User: The target is bacterial ribosome hibernation promoting factor.

Target sequence: MDIRIQAIHFDATEQLKAFIQKKLEKLTRFADDIQAAEVVLKVVKPEVSNNKEASIKLKVNGADFFVDKTGNSFEESVDLCIDVLKRKLEKHKEA

Starting nanobody, numbered sequentially along the chain: QLQLVESGGGLVQPGGSLRLSCEASGFDIDDHILYWYRQAPGKQRELVAFIASNGGTGYADSVKGRFTISRDNAKNTVYLQMNSLRPEDTAIYYCAKEVILDLELRDYWGKGTPVTVSS

The two are predicted to dock like this:
């Protein structure tokens, strides 16, 4: 799986990048045909709570899946994205 | 196919209320952040409110306490309840979501619904 990560107006730590890579690689247990993942991280208006946005696009053979979630940390938001992507991959495989 | 269709705009007197609707197609609104923007003639588009996938909301300072964003996941629809309307709220109101194109976030927004607040 080719994984690309972009943080908007900040630098993601190596720990955060490794966390994201590890979580995305686990998705291969639910689908054999994941080609790439694009991850974009940004803070949505800093004056509001739960404003750490993670947007994830998976490219699979025959489909693209896209989800964005917000949370109190980028790690939480990525985990929320991963939960949705698992269900979308399972539904895609059954079709 | 991704589609956002706004409705509910119109002419209203100062102090009045309107409820805008944004019906989404091609995606589930509870998996995305949804935004309301507005653009007055000759002005730049500005953010009004957003609702995050977890239900959390944010508002521009100019509308806090007067506007409420909400959603109905069963109807795949986002709402903007606008109370205590002022002439400066006059604008075309747009529903929007972000999409990723080659690691860039781009806005996809609907055709808009006009709101006029005038005595």
């Amino acid at each position: 799986m080719d994984i690309r990560i972009q943080a908007i107006h900040f630098d993601a730590t190596e720990q955060l990048k490794a966390f994201i890579q590890k979580k995305l690689e686990k998705l291969t247990r639910f689908a054999d045909d994941i080609q790439a993942a694009e991850v974009v991280l940004k803070v949505v208006k800093p004056e509001v709570s739960n404003n750490k946005e993670a947007s994830i696009k998976l490219k699979v053979n025959g489909a693209d899946f896209f989800v964005d979630k917000t949370g109190n940390s980028f790690e939480e938001s990525v985990d929320l994205c991963i939960d949705v992507l698992k269900r979308k991959l399972e539904k895609h495989k059954e079709a | 196919q991704l589609q956002l269709v706004e409705s509910g705009g119109g002419l209203v007197q100062p102090g009045g209320s309107l409820r805008l609707s944004c019906e989404a197609s091609g995606f589930d609104i509870d998996d995305h952040i949804l935004y309301w923007y507005r653009q007055a003639p000759g002005k730049q588009r500005e953010l009004v409110a957003f609702i995050a996938s977890n239900g959390g909301t944010g508002y521009a300072d100019s509308v806090k306490g007067r506007f409420t964003i909400s959603r109905d996941n069963a109807k795949n629809t986002v709402y903007l309840q606008m109370n205590s309307l002022r002439p400066e709220d006059t604008a075309i109101y747009y529903c929007a979501k972000e999409v990723i194109l080659d690691l860039e976030l781009r806005d996809y927004w609907g055709k808009g619904t006009p709101v006029t607040v005038s005595s």

All structures and binding effects here are computed estimates, untested by experiment.

The first variant makes Gly56Ser and Leu103Phe in the binder. Gly56 in CDR2 has no steady contact, while Leu103 in CDR3 rests against target Arg4, Gln6 and Glu38. Is it predicted to bind more tightly or more loosely than the start?

Expert: Far more loosely, with no reliable bound arrangement predicted. Either substitution could be responsible. The starting sequence remains the working design.

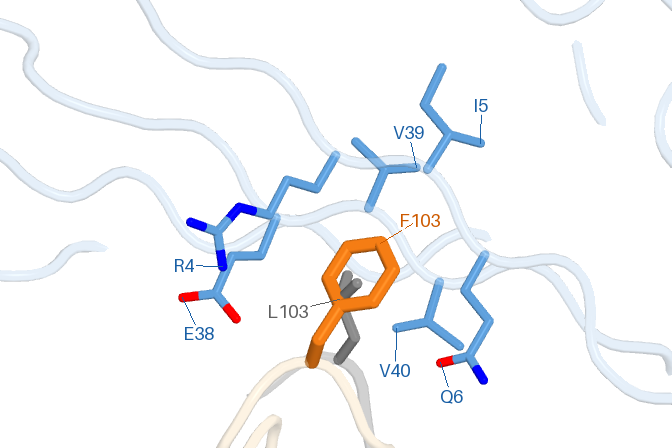
Leu103Phe near target Arg4, Gln6 and Glu38, with the old side chain gray, the new one orange and target residues blue. Throughout, dashed lines are the polar contacts of just the one model drawn; only those that persist from model to model count as bonds in the text.

User: Leu103Phe now comes with Asp102Arg, replacing a salt bridge partner of target Arg4. Would this variant be expected to bind less well?

Expert: Yes, it is predicted to bind much less well, and the binder cannot be placed with confidence. Arginine may repel target Arg4, though its effect is not separated from the phenylalanine's.

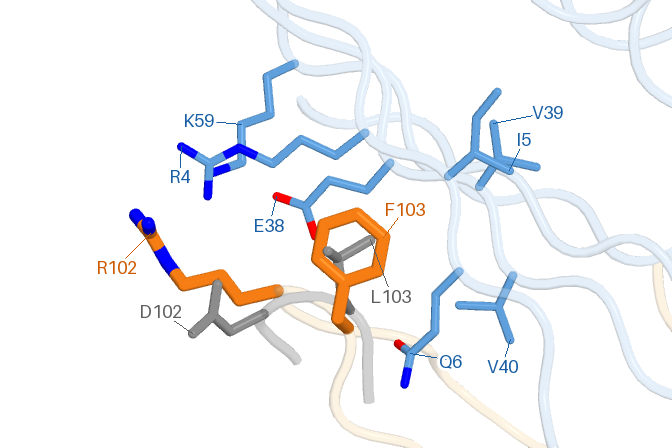
Asp102Arg and Leu103Phe near target Arg4, Gln6 and Glu38.

User: Do Ile100Gln and Leu105Phe help or hurt? In CDR3, Ile100 lies across target strand residues including Val40, Lys57 and Phe66, and Leu105 meets target Val40 and Lys42.

Expert: They hurt predicted binding badly, leaving no trustworthy pose. A polar amide may suit this largely nonpolar patch poorly, or the larger ring may crowd it.

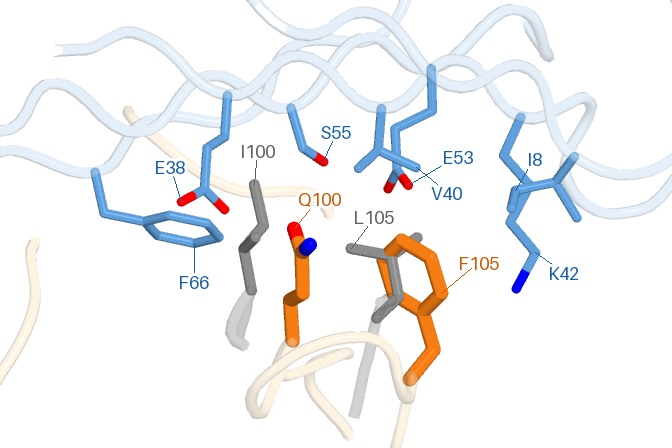
Ile100Gln and Leu105Phe near target Val40, Lys42 and Phe66.

User: Next, Ile100Leu comes with Glu98Arg. Binder Glu98 forms a salt bridge with target Lys42 but sits near target Glu53 and Asp68. Is modeled binding tighter or looser?

Expert: Far tighter in the prediction, and this becomes the working design. Arg98 pairs with target Glu53, although it lies near Lys42. Leu100 keeps the contacts with target Val40 and Phe66, and binder His32 and Asp102 gain contacts with target Asp68 and Glu38, respectively. A positive charge beside two acids plausibly explains the gain, but leucine may contribute.

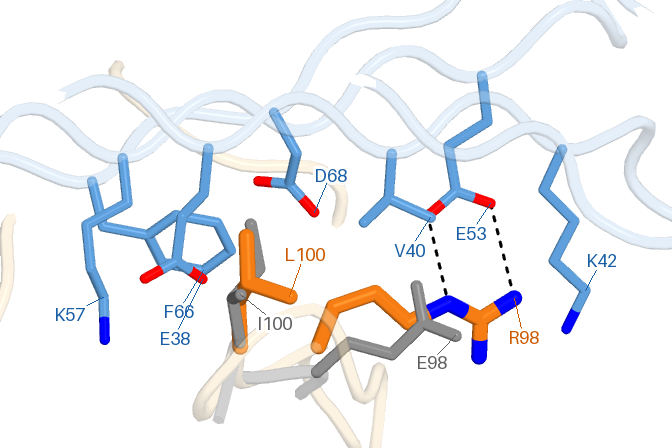
Glu98Arg and Ile100Leu near target Lys42, Glu53, Phe66 and Asp68.

User: Would one expect Ser53Asn with Leu100Asp to bind less well? Ser53 in CDR2 hydrogen-bonds to target Lys69, and Leu100 covers target Val40 and Phe66.

Expert: Yes, predicted binding is far weaker, with no dependable complex. Aspartate would put a charge on a nonpolar patch next to target Glu38, a likely penalty whatever Asn53 does.

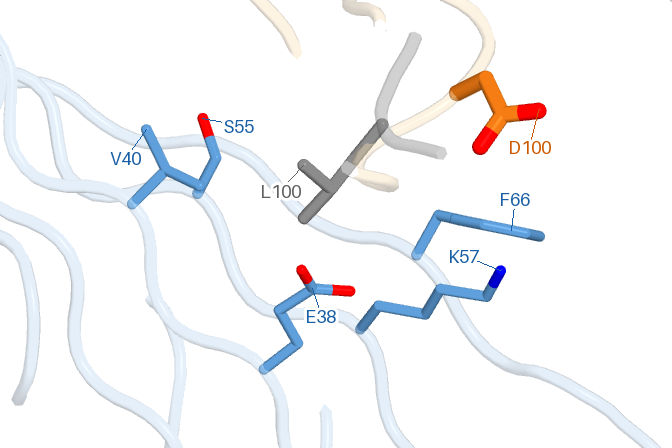
Leu100Asp near target Glu38, Val40 and Phe66.

User: In CDR1, Asp30 makes a backbone hydrogen bond to target Lys69. Asp31 pairs its backbone with target Asp68, touches Val84 and forms a salt bridge with Lys88. Do Asp30Tyr and Asp31Glu help or hurt?

Expert: They help predicted binding, and both are carried forward. Those interactions persist, and Glu31 also lies against Lys88 on the target helix. Binder Leu47 gains contact with target Lys45, while binder His32 loses some packing. The larger side chains may fit the helix better, though their shares are unresolved.

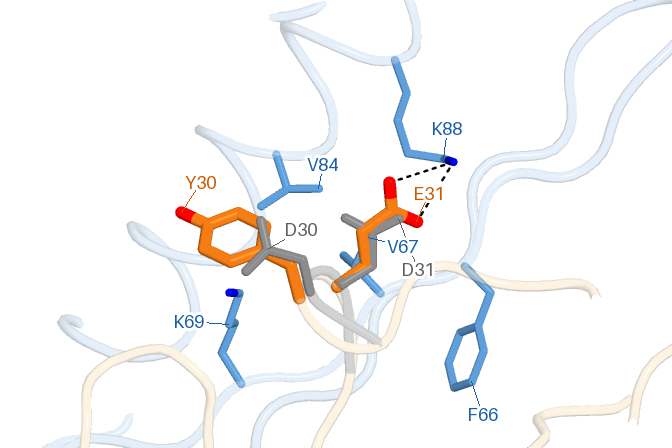
Asp30Tyr and Asp31Glu near target Lys69, Val84 and Lys88.

User: Consider Asn54Ser, Gly56Leu, Leu101Tyr and Leu103Arg. Asn54 hydrogen-bonds to the backbone of target Thr70, Gly56 and Leu101 only graze the target, and Leu103 rests against target Arg4. Tighter or looser?

Expert: Much looser, by prediction, and no clear pose emerges. Placing arginine beside target Arg4 or disturbing the Thr70 bond could matter, but four simultaneous substitutions obscure the cause.

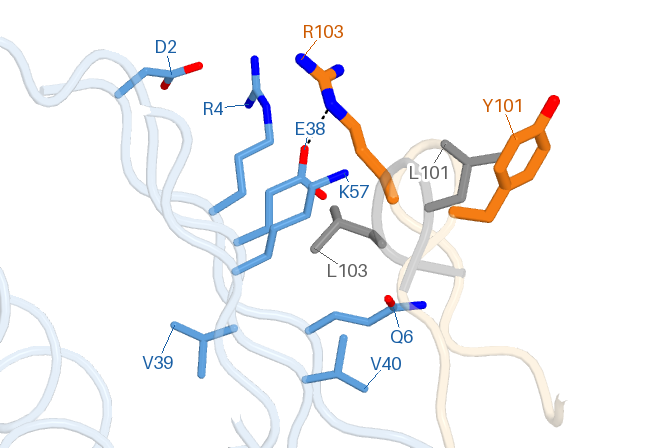
Leu101Tyr and Leu103Arg near target Arg4, Glu38 and Lys57.

User: Would Tyr30Ala with Tyr59Phe be expected to bind less well? Tyr30 has its backbone bond to target Lys69, and Tyr59 in CDR2 brushes target Pro46.

Expert: Yes, predicted binding is weaker. Both contacts survive, so they do not explain the drop. Losing the ring at binder position 30 is one possibility.

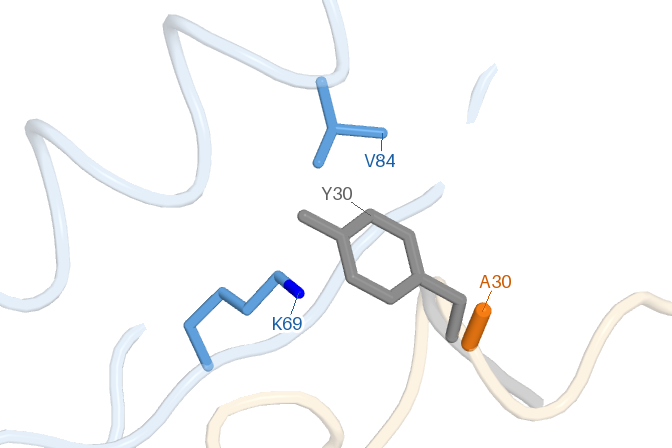
Tyr30Ala near target Lys69 and Val84.

User: Do Tyr35Leu, Gly55Thr, Arg98Ala and Leu105Phe help or hurt? Binder Tyr35 and Arg98 both bond to target Glu53, Gly55 has no regular partner, and Leu105 touches target Val40.

Expert: They are predicted to hurt greatly, and the binder's placement becomes uncertain. Removing two partners of target Glu53 is a plausible cause, although the other substitutions add bulk that may not fit.

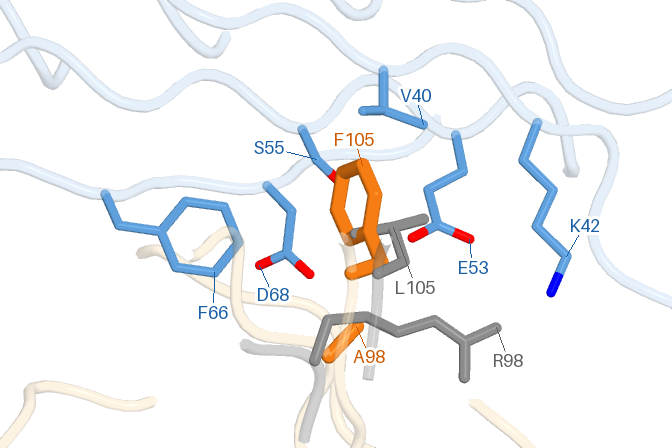
Arg98Ala and Leu105Phe laid onto the earlier design's pose, near target Val40, Glu53 and Phe66.

User: Tyr30Glu alone changes the residue whose backbone bonds to target Lys69. Is this predicted to be a tighter or a looser binder?

Expert: Looser, in the prediction. The backbone bond remains, which points to the side chain. A flexible acid may suit the surface near target Val84 less well than an aromatic ring.

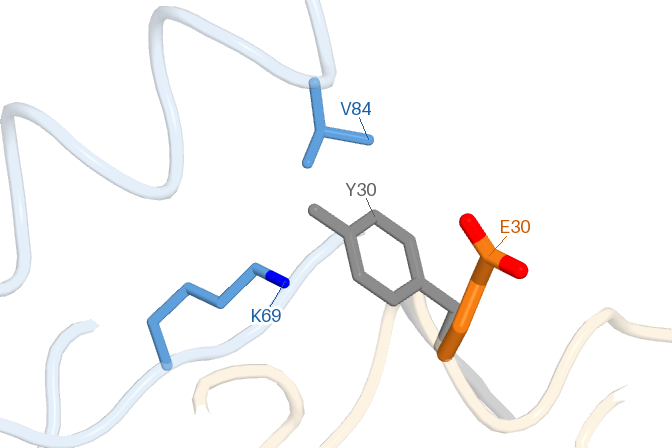
Tyr30Glu near target Lys69 and Val84.

User: Ile33 in CDR1 nestles among target Glu53, Asp68, Lys69 and Thr70. Binder Asp102 pairs with target Arg4 and makes a backbone bond to Glu38. Should Ile33Tyr with Asp102Pro bind less well?

Expert: Yes, a large loss is expected, with no convincing bound structure. Tyrosine may be too big for that niche, and proline may distort CDR3.

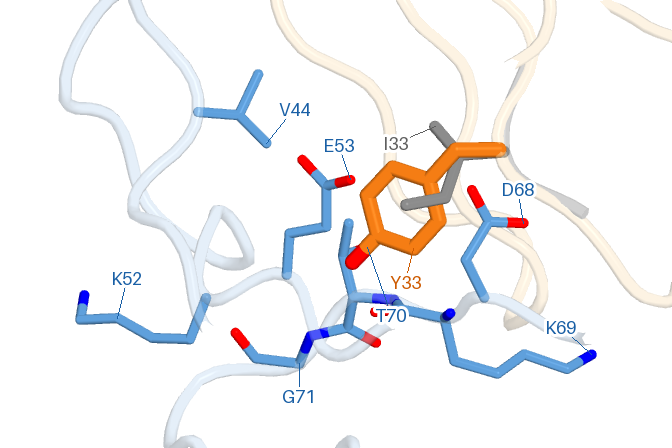
Ile33Tyr laid onto the earlier design's pose, near target Glu53, Asp68 and Thr70.

User: Do Lys97Arg and Arg98Thr help or hurt? Lys97 skims target Phe66, while Arg98 leans on that ring and forms the salt bridge with target Glu53.

Expert: They hurt computed binding severely. Arg97 now rests on target Phe66, but Thr98 scarcely reaches Glu53, Phe66 or Asp68. The new packing probably cannot make up for the lost salt bridge and reach.

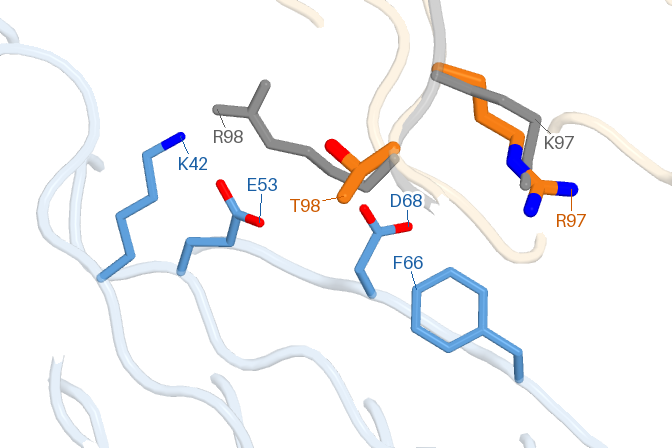
Lys97Arg and Arg98Thr near target Glu53, Phe66 and Asp68.

User: Next are Glu31Asp, Ala52Asn, Leu101Glu and Leu103Phe. Glu31 contacts target Asp68, Val84 and Lys88, and Ala52 in CDR2 meets target Thr70. Leu101 grazes target Glu38 and Lys57, and Leu103 lies on target Arg4, Gln6 and Glu38. Tighter or looser?

Expert: Tighter, as modeled, and all four enter the working design. Asp31 keeps the salt bridge to target Lys88, and Asn52 adds packing against target Lys69 and a hydrogen bond to the Thr70 backbone. Glu101 and Phe103 make only light contact, and binder Asp102 loses its bridge to target Arg4. The new hydrogen bond may drive the gain, but it is not isolated. Phe103, present in two earlier losses, is evidently tolerated in this setting.

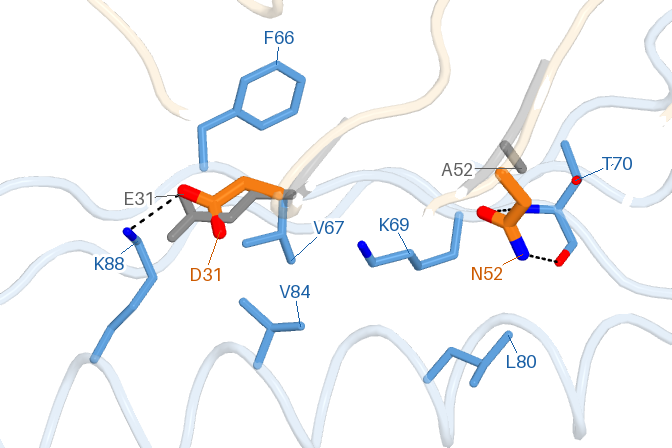
Glu31Asp and Ala52Asn near target Lys69, Thr70 and Lys88.

User: Would the variant with Ile33Thr and Arg98Gln be expected to bind less well? Both original residues press against target Glu53 and Asp68.

Expert: Yes, it is predicted to bind far less well, without a reliable pose. Threonine offers less nonpolar surface and glutamine cannot form a salt bridge, so both may undermine the same patch.

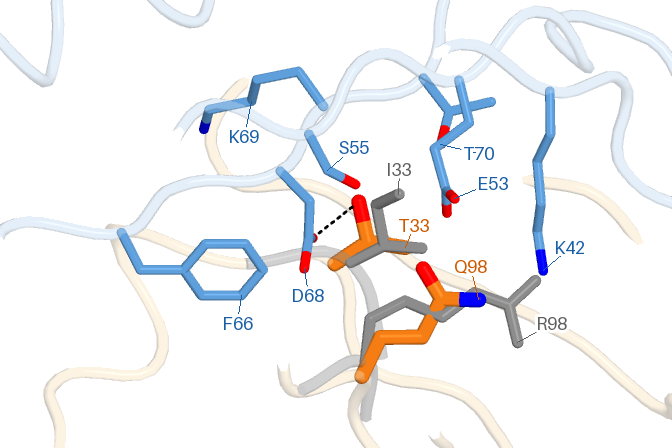
Ile33Thr and Arg98Gln near target Glu53, Asp68 and Thr70.

User: Tyr35 in CDR1 hydrogen-bonds to target Glu53. Does Tyr35Phe help or hurt?

Expert: It helps predicted binding and joins the working design. Phe35 loses the bond and only brushes target Val44 and Glu53, so the contacts do not explain the gain. Perhaps, with binder Arg98 already serving that acid, the hydroxyl costs more to strip of water than its bond returns.

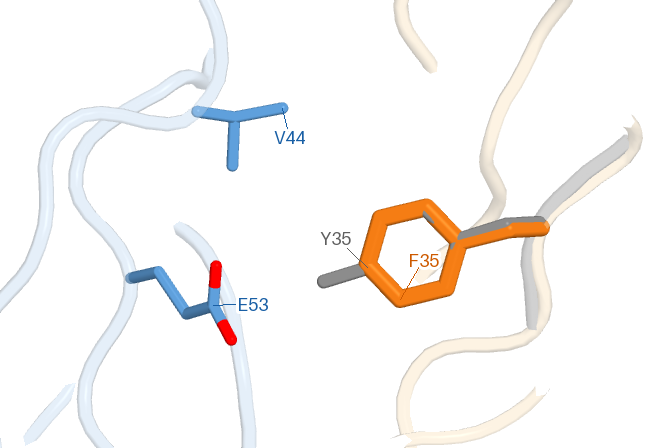
Tyr35Phe near target Val44 and Glu53.

User: Binder Tyr30 now also touches target Val84 and hydrogen-bonds to Arg87, while Tyr59 grazes target Val48. Is Tyr30Phe with Tyr59Val tighter or looser?

Expert: Neither; predicted affinity about matches the working design, which stays unchanged. Phe30 lies against target Val84 and Arg87, suggesting that the ring matters more than its hydroxyl. Val59 remains peripheral.

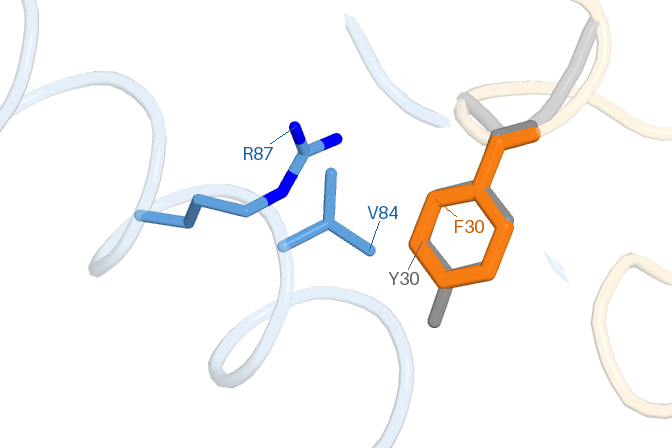
Tyr30Phe near target Val84 and Arg87.

User: Would Lys97Val with Phe103Ala be expected to bind less well? Lys97 skims target Phe66, and Phe103 now sits against target Arg4 and Glu38, with a backbone bond to the latter.

Expert: Yes, predicted binding is much weaker. Val97 has no steady contact, and Ala103 hardly reaches target Gln6 and Glu38. Despite some gains elsewhere, binder His32 loses hydrogen bonds to target Phe66 and Asp68, and Tyr30 leaves target Val84. Alanine may be too small, or Lys97 may have supported the loops.

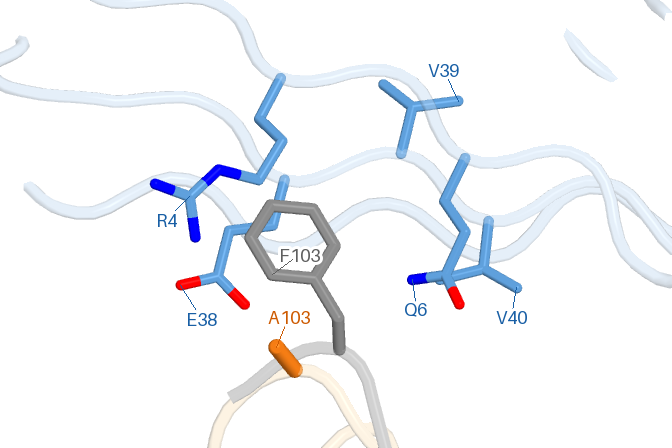
Phe103Ala near target Arg4, Gln6 and Glu38.

User: Do Phe35Tyr and Arg98Asn help or hurt? Phe35 lightly touches target Val44 and Glu53, and Arg98 bridges to target Glu53 while resting on Asp68.

Expert: They hurt, according to the prediction. Both new residues hydrogen-bond to target Glu53, and Asn98 also bonds to target Asp68. Neutral bonds may not replace the charge pair, but restoring the less favored Tyr35 could itself explain the decline.

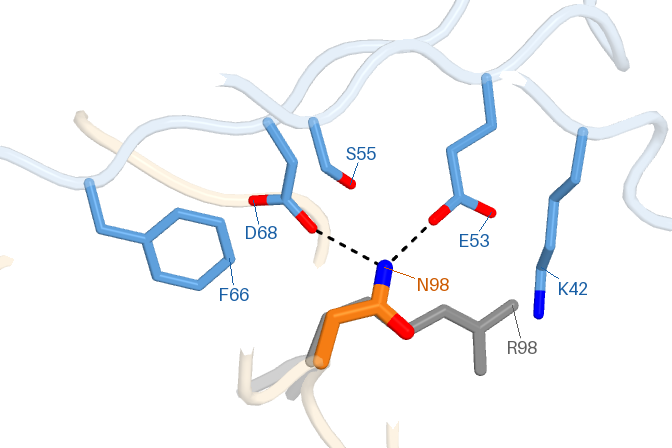
Arg98Asn near target Lys42, Glu53 and Asp68.

User: What about Tyr30Glu in the present working design, where Tyr30 contacts target Lys69, Val84 and Arg87? Tighter or looser?

Expert: Looser binding is predicted again. Glu30 keeps the backbone bond to target Lys69 but loses Val84 and Arg87, supporting the idea that this helix face prefers a ring.

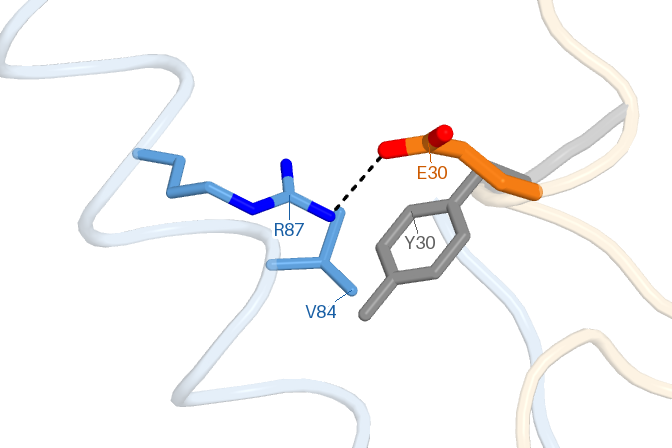
Tyr30Glu near target Val84 and Arg87.

User: Which design comes out best overall?

Expert: The working design carrying Asp30Tyr, Tyr35Phe, Ala52Asn, Glu98Arg, Ile100Leu, Leu101Glu and Leu103Phe, with position 31 back at aspartate. It is predicted to bind far better than the start, and its interface is modeled with confidence.

Final sequence: QLQLVESGGGLVQPGGSLRLSCEASGFDIYDHILFWYRQAPGKQRELVAFINSNGGTGYADSVKGRFTISRDNAKNTVYLQMNSLRPEDTAIYYCAKRVLEDFELRDYWGKGTPVTVSS

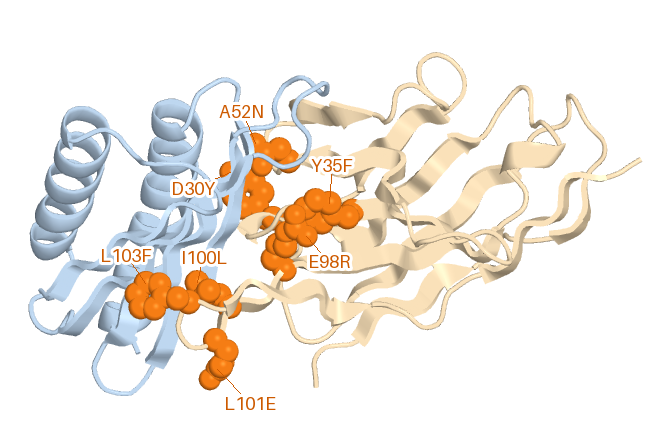
The whole final complex, with the target pale blue, the binder pale orange and side chains that differ from the start as orange spheres.

User: What does this target want from a binder?

Expert: The predictions favor a CDR1 that pairs its backbone with target Asp68 through binder positions 31 and 33. Around that pairing, they favor an aromatic ring at 30 against target Val84 and Arg87, an acid at 31 facing target Lys88, isoleucine at 33, and phenylalanine over tyrosine at 35. In CDR2, Phe50 covers target Val44 and Val48, while the small polar Asn52 and Ser53 bond to target Thr70 and Lys69.

In CDR3, they favor arginine at 98 beside target Glu53 and Asp68, aliphatic side chains at 100 and 105 over target Val40, and a large nonpolar residue at 103 against target Arg4 and Glu38.

They disfavor glutamate at binder position 30, shorter neutral residues at 98, polar or acidic ones at 100, tyrosine or threonine at 33, phenylalanine at 105, and alanine or arginine at 103. Only positions 30 and 35 are changed in isolation, so the other preferences are inferences from combined substitutions and modeled contacts.